Target, a CENP-V/GFA domain-containing protein from Sphingomonadales: MIGGQCLCGQVAVAISRRPDCINMCNCRLCRATGAAWGYFDRSEVTVTGPTAQFVRSDLDDPWLTINFCPRCGSTTHYDATPAHPSDRLGVNTRLFAQDALDGIPVTYQDGRAVMTEDDDFVTTGSGVIGDGKAF

Starting binder, an 84-residue minibinder: QNLRSVERKIRRLARLILGTQGFDPEKAIRAIQRLMRVVRQKMSSADSRKMMKPLQKLLKAVEGSSDDIVSAFQEVLDLFEELQ

Predicted complex (target, then binder):
């Protein structure tokens, strides 16, 4: 298990394995949260502590529920909304120590035009954790 | 597990690689990258890990203008069908 925490420490996120890839996107959600997403099965993630939830009110048919620490504001993970069920979670990998993630591939995505779950992201680059450009 | 988005990306890629129009490697690279993204997001961790190997081979084949492109794409198709 690899452990990460929100800034104040009251929310902890444990993952059972390193993410295979980290996605860094410039869509409105990712710019506002600062999150860098790793994707996991629900069974691979344990979240402990109090979280608050936000579903994007600026979208007609939001597909993600964003979780964050209500004390410090750190984004922890997202889950699917009930209308768009999925067993996959997004975890904010910025919660983990960098040395726990070193060498993991990063993809950079342009998501500025994405308005629905089916819209396409555009890959704009790649990197690795620890390369001085990703975190 | 709703894999319709993965199926759509695979069908688009099939049209670009196997279609009768001239091959456009930049469109194919983008389509492969889009497919890789939805595979990571929508398929289980185990299945996405299996899919990434032939997808990375296919991407490399397209980037290098290799004679292997069609056979690499067939590996992607065969694996996706196996995982259904």
């Amino acid at each position: 298990m690899i452990g990460g925490q929100c800034l104040c420490g009251q929310v902890a996120v444990a993952i059972s394995r390193r993410p295979d890839c980290i996605n860094m996107c410039n869509c409105r959600l990712c710019r506002a949260t600062g999150a860098a997403w790793g994707y996991f099965d629900r069974s691979e993630v344990t979240v402990t502590g109090p979280t608050a939830q936000f579903v994007r009110s600026d979208l007609d048919d939001p597909w993600l529920t964003i979780n964050f620490c209500p004390r410090c504001g750190s984004t922890t993970h997202y889950d699917a909304t009930p209308a768009h069920p999925s067993d996959r979670l997004g975890v904010n990998t910025r919660l983990f120590a960098q040395d726990a993630l070193d060498g993991i591939p990063v993809t950079y995505q342009d998501g500025r035009a994405v308005m629905t779950e089916d819209d396409d992201f555009v890959t704009t680059g790649s990197g690795v954790i620890g390369d001085g450009k990703a975190f | 597990q709703n894999l319709r988005s993965v199926e759509r990306k695979i069908r688009r890629l099939a049209r670009l690689i196997l279609g009768t129009q001239g091959f456009d490697p930049e469109k194919a690279i983008r389509a492969i990258q889009r497919l890789m993204r939805v595979v990571r997001q929508k398929m289980s961790s185990a299945d996405s890990r299996k899919m990434m190997k032939p997808l990375q081979k296919l991407l490399k084949a397209v980037e290098g203008s290799s004679d292997d492109i069609v056979s690499a794409f067939q590996e992607v198709l065969d694996l996706f069908e196996e995982l259904q």

The site spans target strands bearing Tyr39, Arg88 and Thr123, with loops carrying Arg17, Asp20 and an acidic stretch around Asp120. The binder faces it with three helices. All structures here are modelled, and every binding outcome is a prediction from them, not a measurement.

Q: What happens to binding when the binder carries p.Arg40Lys and p.Arg49Asp?

A: It probably deteriorates sharply, and no reliable complex emerges. Binder Arg40 originally rests against target Cys21, its backbone hydrogen-bonded to target Arg88, while binder Arg49 pairs with target Asp20. Aspartate could repel that partner, though either replacement may be responsible.

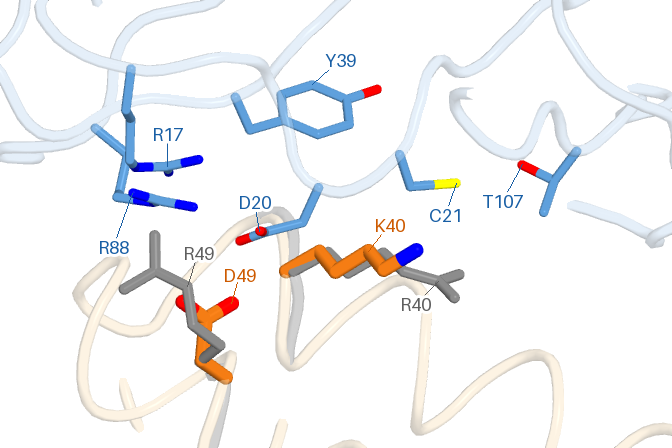
p.Arg40Lys and p.Arg49Asp, overlaid on the earlier pose near target Arg17, Asp20 and Cys21, with old side chains gray, new ones orange and target residues blue. The close-ups each come from a single predicted structure, whose polar contacts are dashed; some don't hold up in repeat predictions, and the text doesn't count them.

Q: Which direction does binding move with p.Lys9Glu?

A: Steeply downward, in the prediction, with no dependable placement. Lys9, in the binder's first helix, forms a salt bridge with target Asp120, so reversing its charge presumably turns attraction into repulsion.

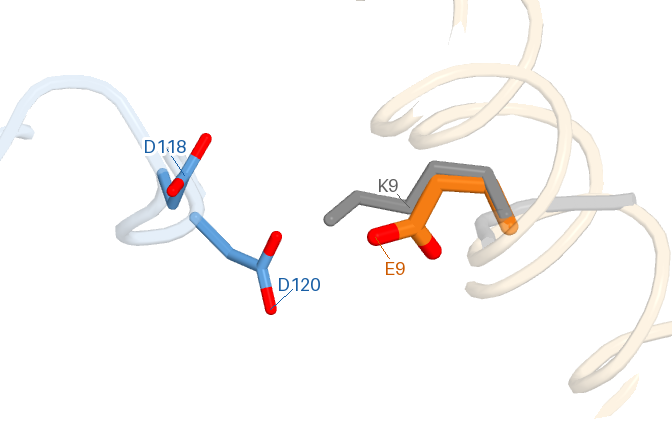
p.Lys9Glu beside target Asp118 and Asp120.

Q: Would you expect p.Lys9Arg, p.Arg40Glu, p.Lys42Met and p.Arg49Tyr together to destabilise the complex?

A: Yes, likely severely, and the binder's position becomes uncertain. Binder position 9 stays positive, but 42 and 49 lose the charges that pair with target Glu117 and Asp20, and 40 turns negative. Their effects cannot be separated.

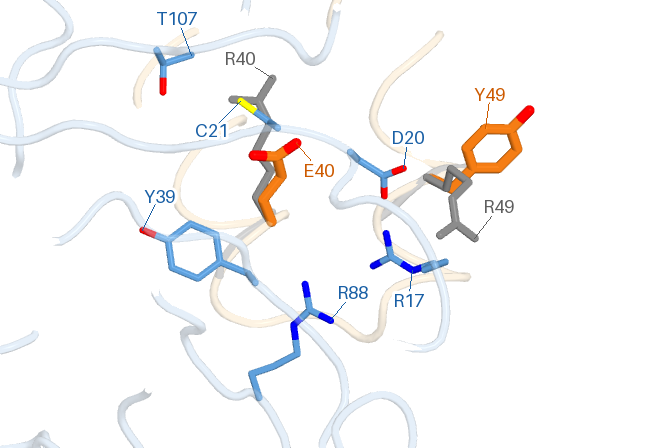
p.Arg40Glu and p.Arg49Tyr, overlaid on the earlier pose near target Arg17, Asp20 and Cys21.

Q: Would p.Arg34Lys with p.Ser44Asp disrupt binding?

A: Yes, heavy disruption is predicted, leaving no trustworthy pose. Binder Arg34 lies against target Asp120 in a salt bridge, and lysine keeps the charge but changes its reach. In the binder's loop, Ser44 grazes target Asp41 and Arg88, where an added acid may be unwelcome.

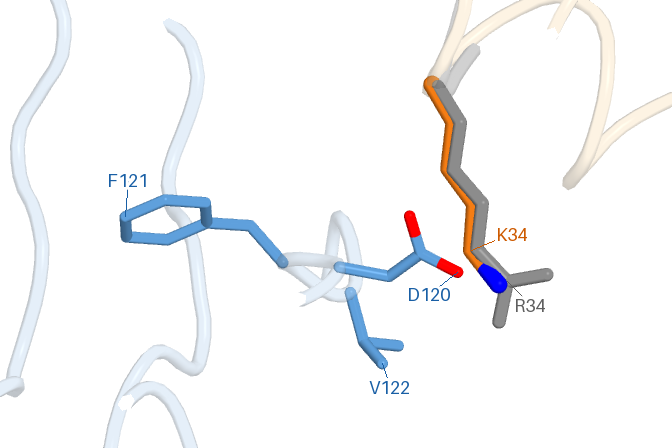
p.Arg34Lys beside target Asp120, Phe121 and Val122.

Q: If the p.Arg37Tyr variant were made, would it lose grip on the target?

A: No, its grip is expected to tighten. Both residues, in the binder's second helix, lean on target Phe121, and a neutral aromatic ring may suit that neighbour better than a charged side chain. This variant becomes the current lead.

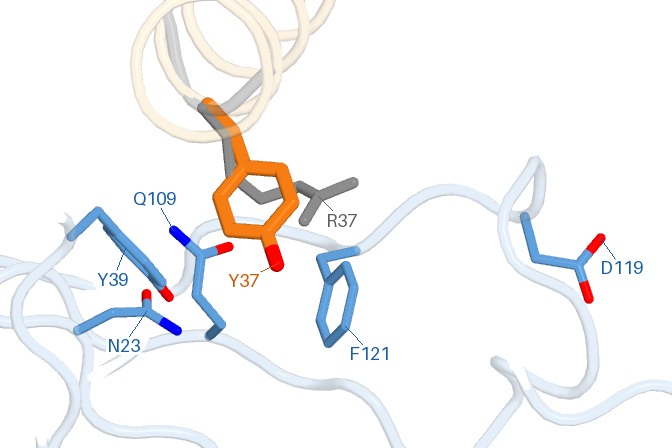
p.Arg37Tyr among target Asn23, Tyr39 and Phe121.

Q: Were the binder to carry p.Ser44Trp and p.Arg49Gln, how would it fare against the current lead?

A: Likely far worse, without a credible docked arrangement. Tryptophan may crowd the binder's loop near target Asp41 and Arg88, and glutamine cannot reproduce the salt bridge to target Asp20. Either could account for the loss.

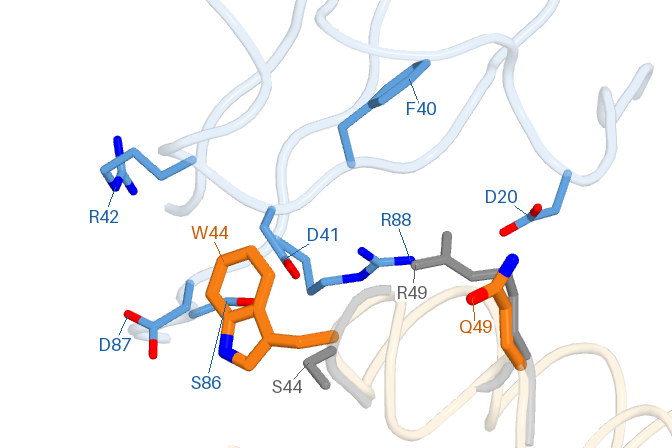
p.Arg49Gln and p.Ser44Trp, overlaid on the earlier pose near target Asp20, Asp41 and Arg88.

Q: What happens to binding with p.Gln33Ile and p.Arg49His?

A: It probably deteriorates. Binder Ile33 only brushes target Thr123, which glutamine sits against. Binder His49 makes no lasting contact, giving up arginine's packing on target Arg17 and salt bridge to Asp20. New contact between binder Tyr37 and target Asn23 apparently does not compensate.

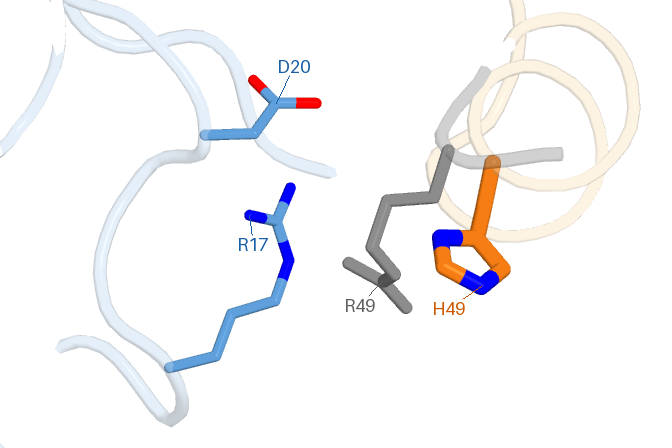
p.Arg49His beside target Arg17 and Asp20.

Q: Which direction does binding move with p.Gln41Met?

A: The prediction stays about flat, so the current lead stands. Binder Gln41 both hydrogen-bonds to and packs against target Tyr39, whereas methionine only packs. Its hydrophobic surface may offset the missing bond.

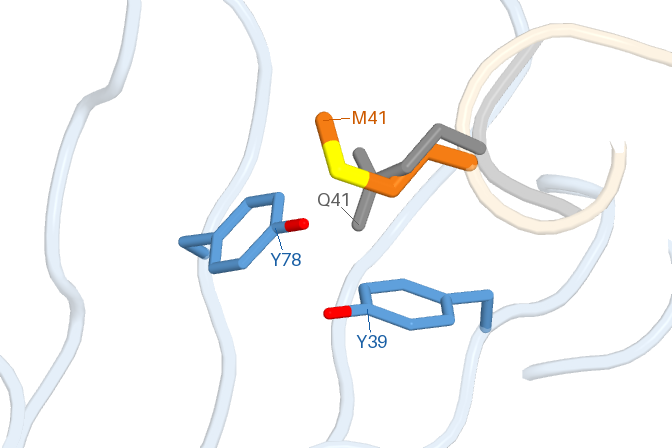
p.Gln41Met beside target Tyr39 and Tyr78.

Q: Would you expect p.Lys42His to destabilise the complex?

A: Yes, it is likely destabilised. At the end of the binder's second helix, histidine forfeits lysine's salt bridge to target Glu117 and merely skims target Arg88, seemingly offering little in exchange. Binder Arg34 also stops packing against target Asp120.

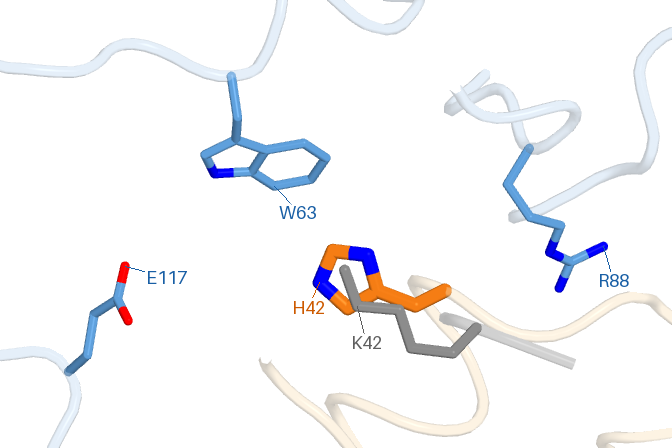
p.Lys42His among target Trp63, Arg88 and Glu117.

Q: Would p.Ser44Asp alone disrupt binding?

A: Yes, drastically in the model, which cannot place the binder with assurance. Although binder Ser44 makes little contact, a carboxylate here could repel target Asp41 or distort the loop. This replacement might suffice to explain its earlier result alongside p.Arg34Lys.

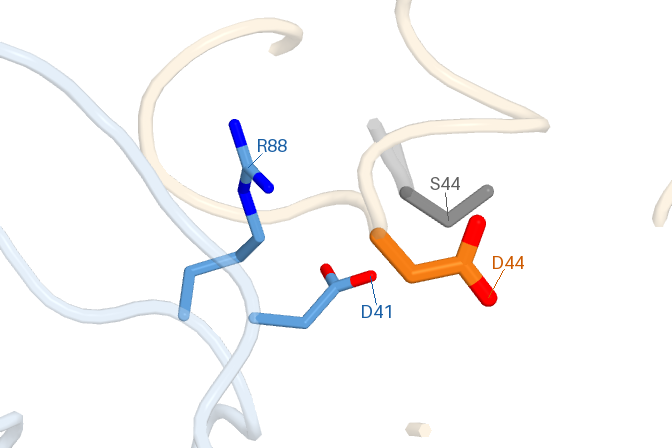
p.Ser44Asp beside target Asp41 and Arg88.

Q: Would a variant with p.Tyr37His, p.Arg40Gln, p.Gln41Met and p.Ser45Asn lose grip?

A: Yes, its predicted grip loosens greatly. Binder His37 adds contact with target Asn23 and Gln109, Gln40 retains arginine's contacts, and Met41 trades its Tyr39 hydrogen bond for packing on target Phe121. Binder Asn45 keeps serine's bond to target Arg17 but loses those to Glu44 and Arg88, a plausible but unisolated cause.

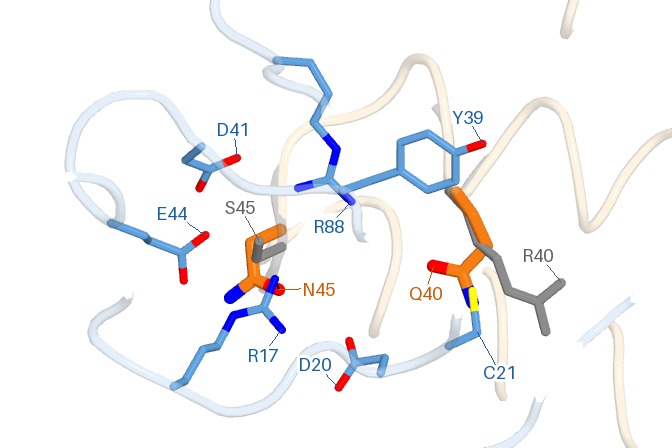
p.Ser45Asn and p.Arg40Gln near target Arg17, Cys21, Glu44 and Arg88.

Q: How would a binder with p.Gln33Met and p.Arg40Leu fare against the current lead?

A: Likely worse. Binder Met33 still meets target Thr123, and binder Leu40 preserves both the packing on target Cys21 and the backbone bond to Arg88. The contacts do not explain the decline.

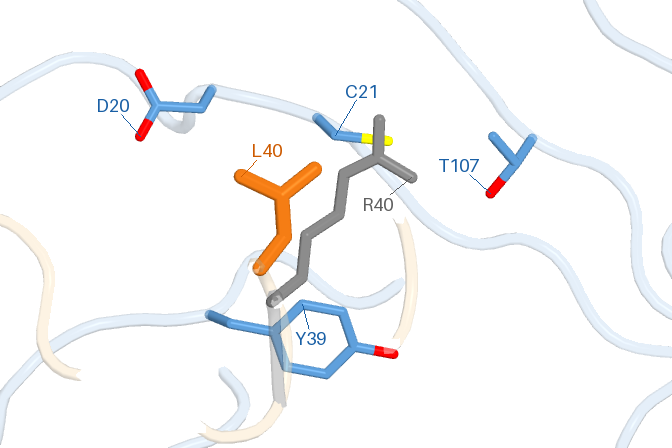
p.Arg40Leu near target Asp20, Cys21 and Tyr39.

Q: What happens to binding with p.Gln33His?

A: It probably stays level, and the replacement is not kept. Histidine rests on target Thr123 as glutamine does, suggesting that either polar side chain serves.

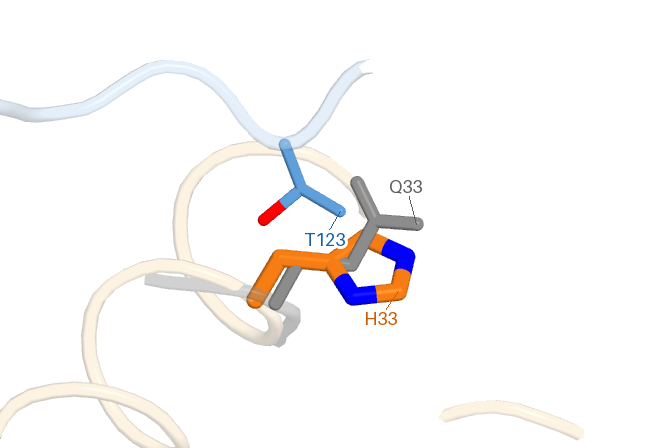
p.Gln33His beside target Thr123.

Q: Which direction does binding move with p.Ser5Pro, p.Gln41Met, p.Lys42Phe and p.Ser45Thr?

A: Upward, by prediction, and all four enter the current lead. Binder Pro5, where serine has no regular contact, settles against target Trp63. So does binder Phe42, giving up the Glu117 salt bridge for aromatic packing. Binder Met41 loses the hydrogen bond but nestles among target Tyr39, Leu64 and Tyr78. Binder Thr45 keeps serine's hydrogen bonds and adds packing on target Arg17 and Glu44. More buried nonpolar surface may explain the gain, though no single replacement can be credited.

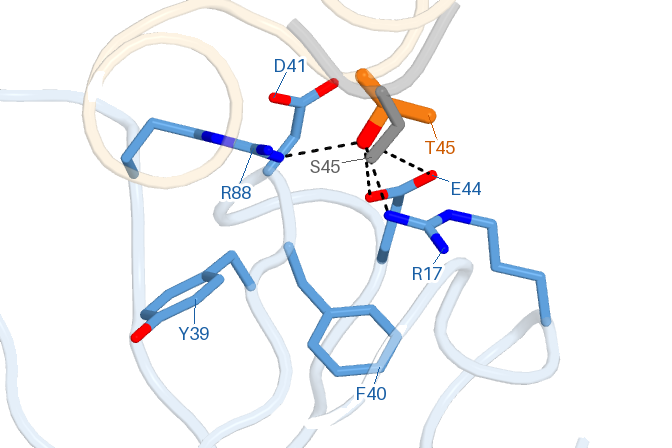
p.Ser45Thr among target Arg17, Asp41, Glu44 and Arg88.

Q: Would you expect p.Tyr37His with p.Lys50Arg to destabilise the complex?

A: No, it is likely stabilised, and both join the current lead. Binder Tyr37 by now packs against target Asn23 and Tyr39, hydrogen-bonding to the latter. Histidine drops that bond but also reaches target Gln109, so a smaller polar ring may fit well. Binder Arg34 gains a salt bridge to target Asp120 as binder Arg12 loses one. Neither residue at binder position 50 holds a target contact, but a contribution cannot be excluded.

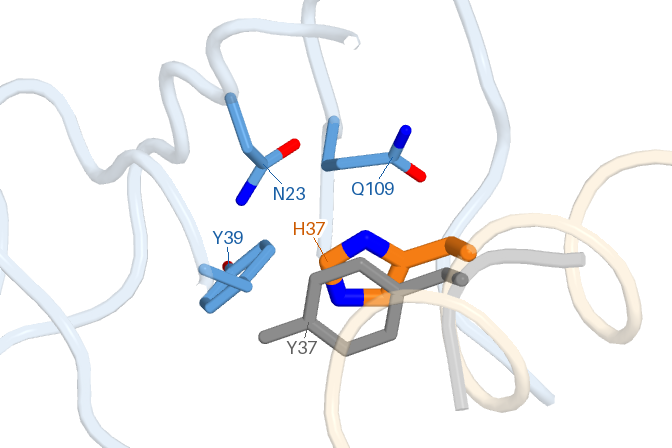
p.Tyr37His among target Asn23, Tyr39 and Gln109.

Q: Would p.Arg12Glu disrupt binding?

A: Yes, weaker binding is predicted. Binder Arg12 hydrogen-bonds to the backbone of target Asp118, whereas glutamate puts negative charge near target Asp120. Repulsion may shift the first helix, since binder Asn2 and Pro5 leave target Trp63.

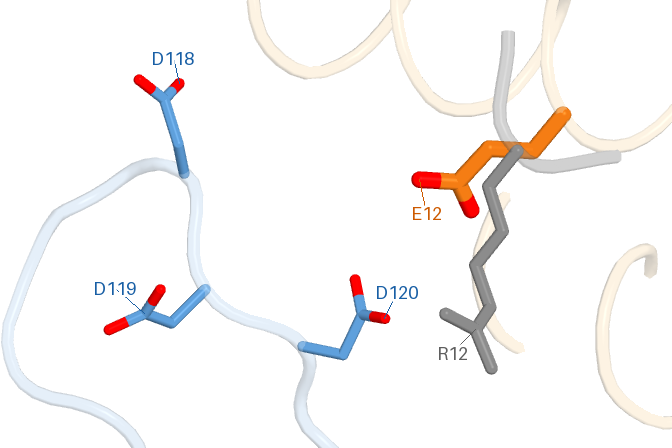
p.Arg12Glu beside target Asp118, Asp119 and Asp120.

Q: Would a variant with p.Phe42Gln and p.Ser44His lose grip?

A: Yes, its modelled grip loosens. Binder Gln42 abandons phenylalanine's packing on target Trp63 for glancing contacts, and binder Asn2 and Pro5 lose Trp63 too. Binder His44 presses on target Asp41 more than serine does. The lost hydrophobic cluster is a plausible cause, though histidine may contribute.

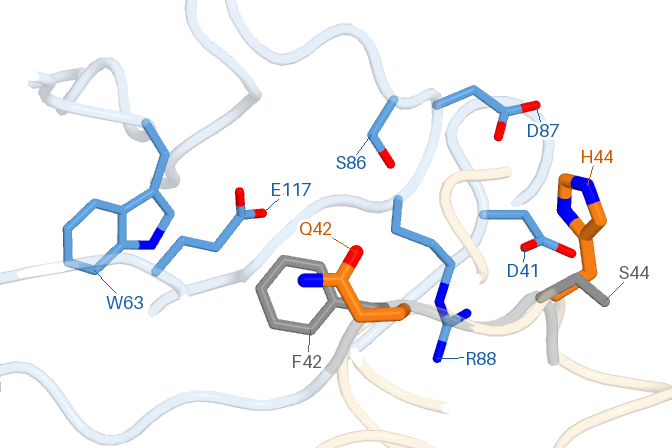
p.Ser44His and p.Phe42Gln near target Asp41, Trp63 and Arg88.

The best design carries p.Ser5Pro, p.Arg37His, p.Gln41Met, p.Lys42Phe, p.Ser45Thr and p.Lys50Arg. It is predicted to bind far better than the start, with a confidently modelled interface.

Final binder: QNLRPVERKIRRLARLILGTQGFDPEKAIRAIQRLMHVVRMFMSTADSRRMMKPLQKLLKAVEGSSDDIVSAFQEVLDLFEELQ

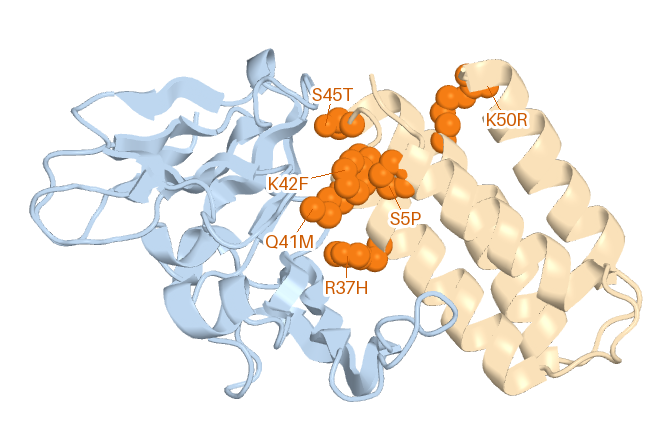
The final complex, with the target pale blue, the binder pale orange and side chains differing from the start as orange spheres.

The predictions favor positive binder residues at 9, 12 and 34, facing the target's acidic Asp118–Asp120 loop. They favor a ring at binder position 37, near target Asn23 and Tyr39, and accept glutamine or histidine at 33. As a group, they favor nonpolar binder residues Pro5 and Phe42 against target Trp63 and Met41 against Tyr39, with a small hydroxyl side chain at 45 bonding to target Arg17, Glu44 and Arg88.

Binder Arg40, against target Cys21, and Arg49, paired with target Asp20, look worth keeping, although neither is ever replaced alone. Small, neutral Ser44 also looks safest unchanged. The clearest things to avoid, by prediction, are acids at binder positions 9, 12 and 44, and histidine at 42.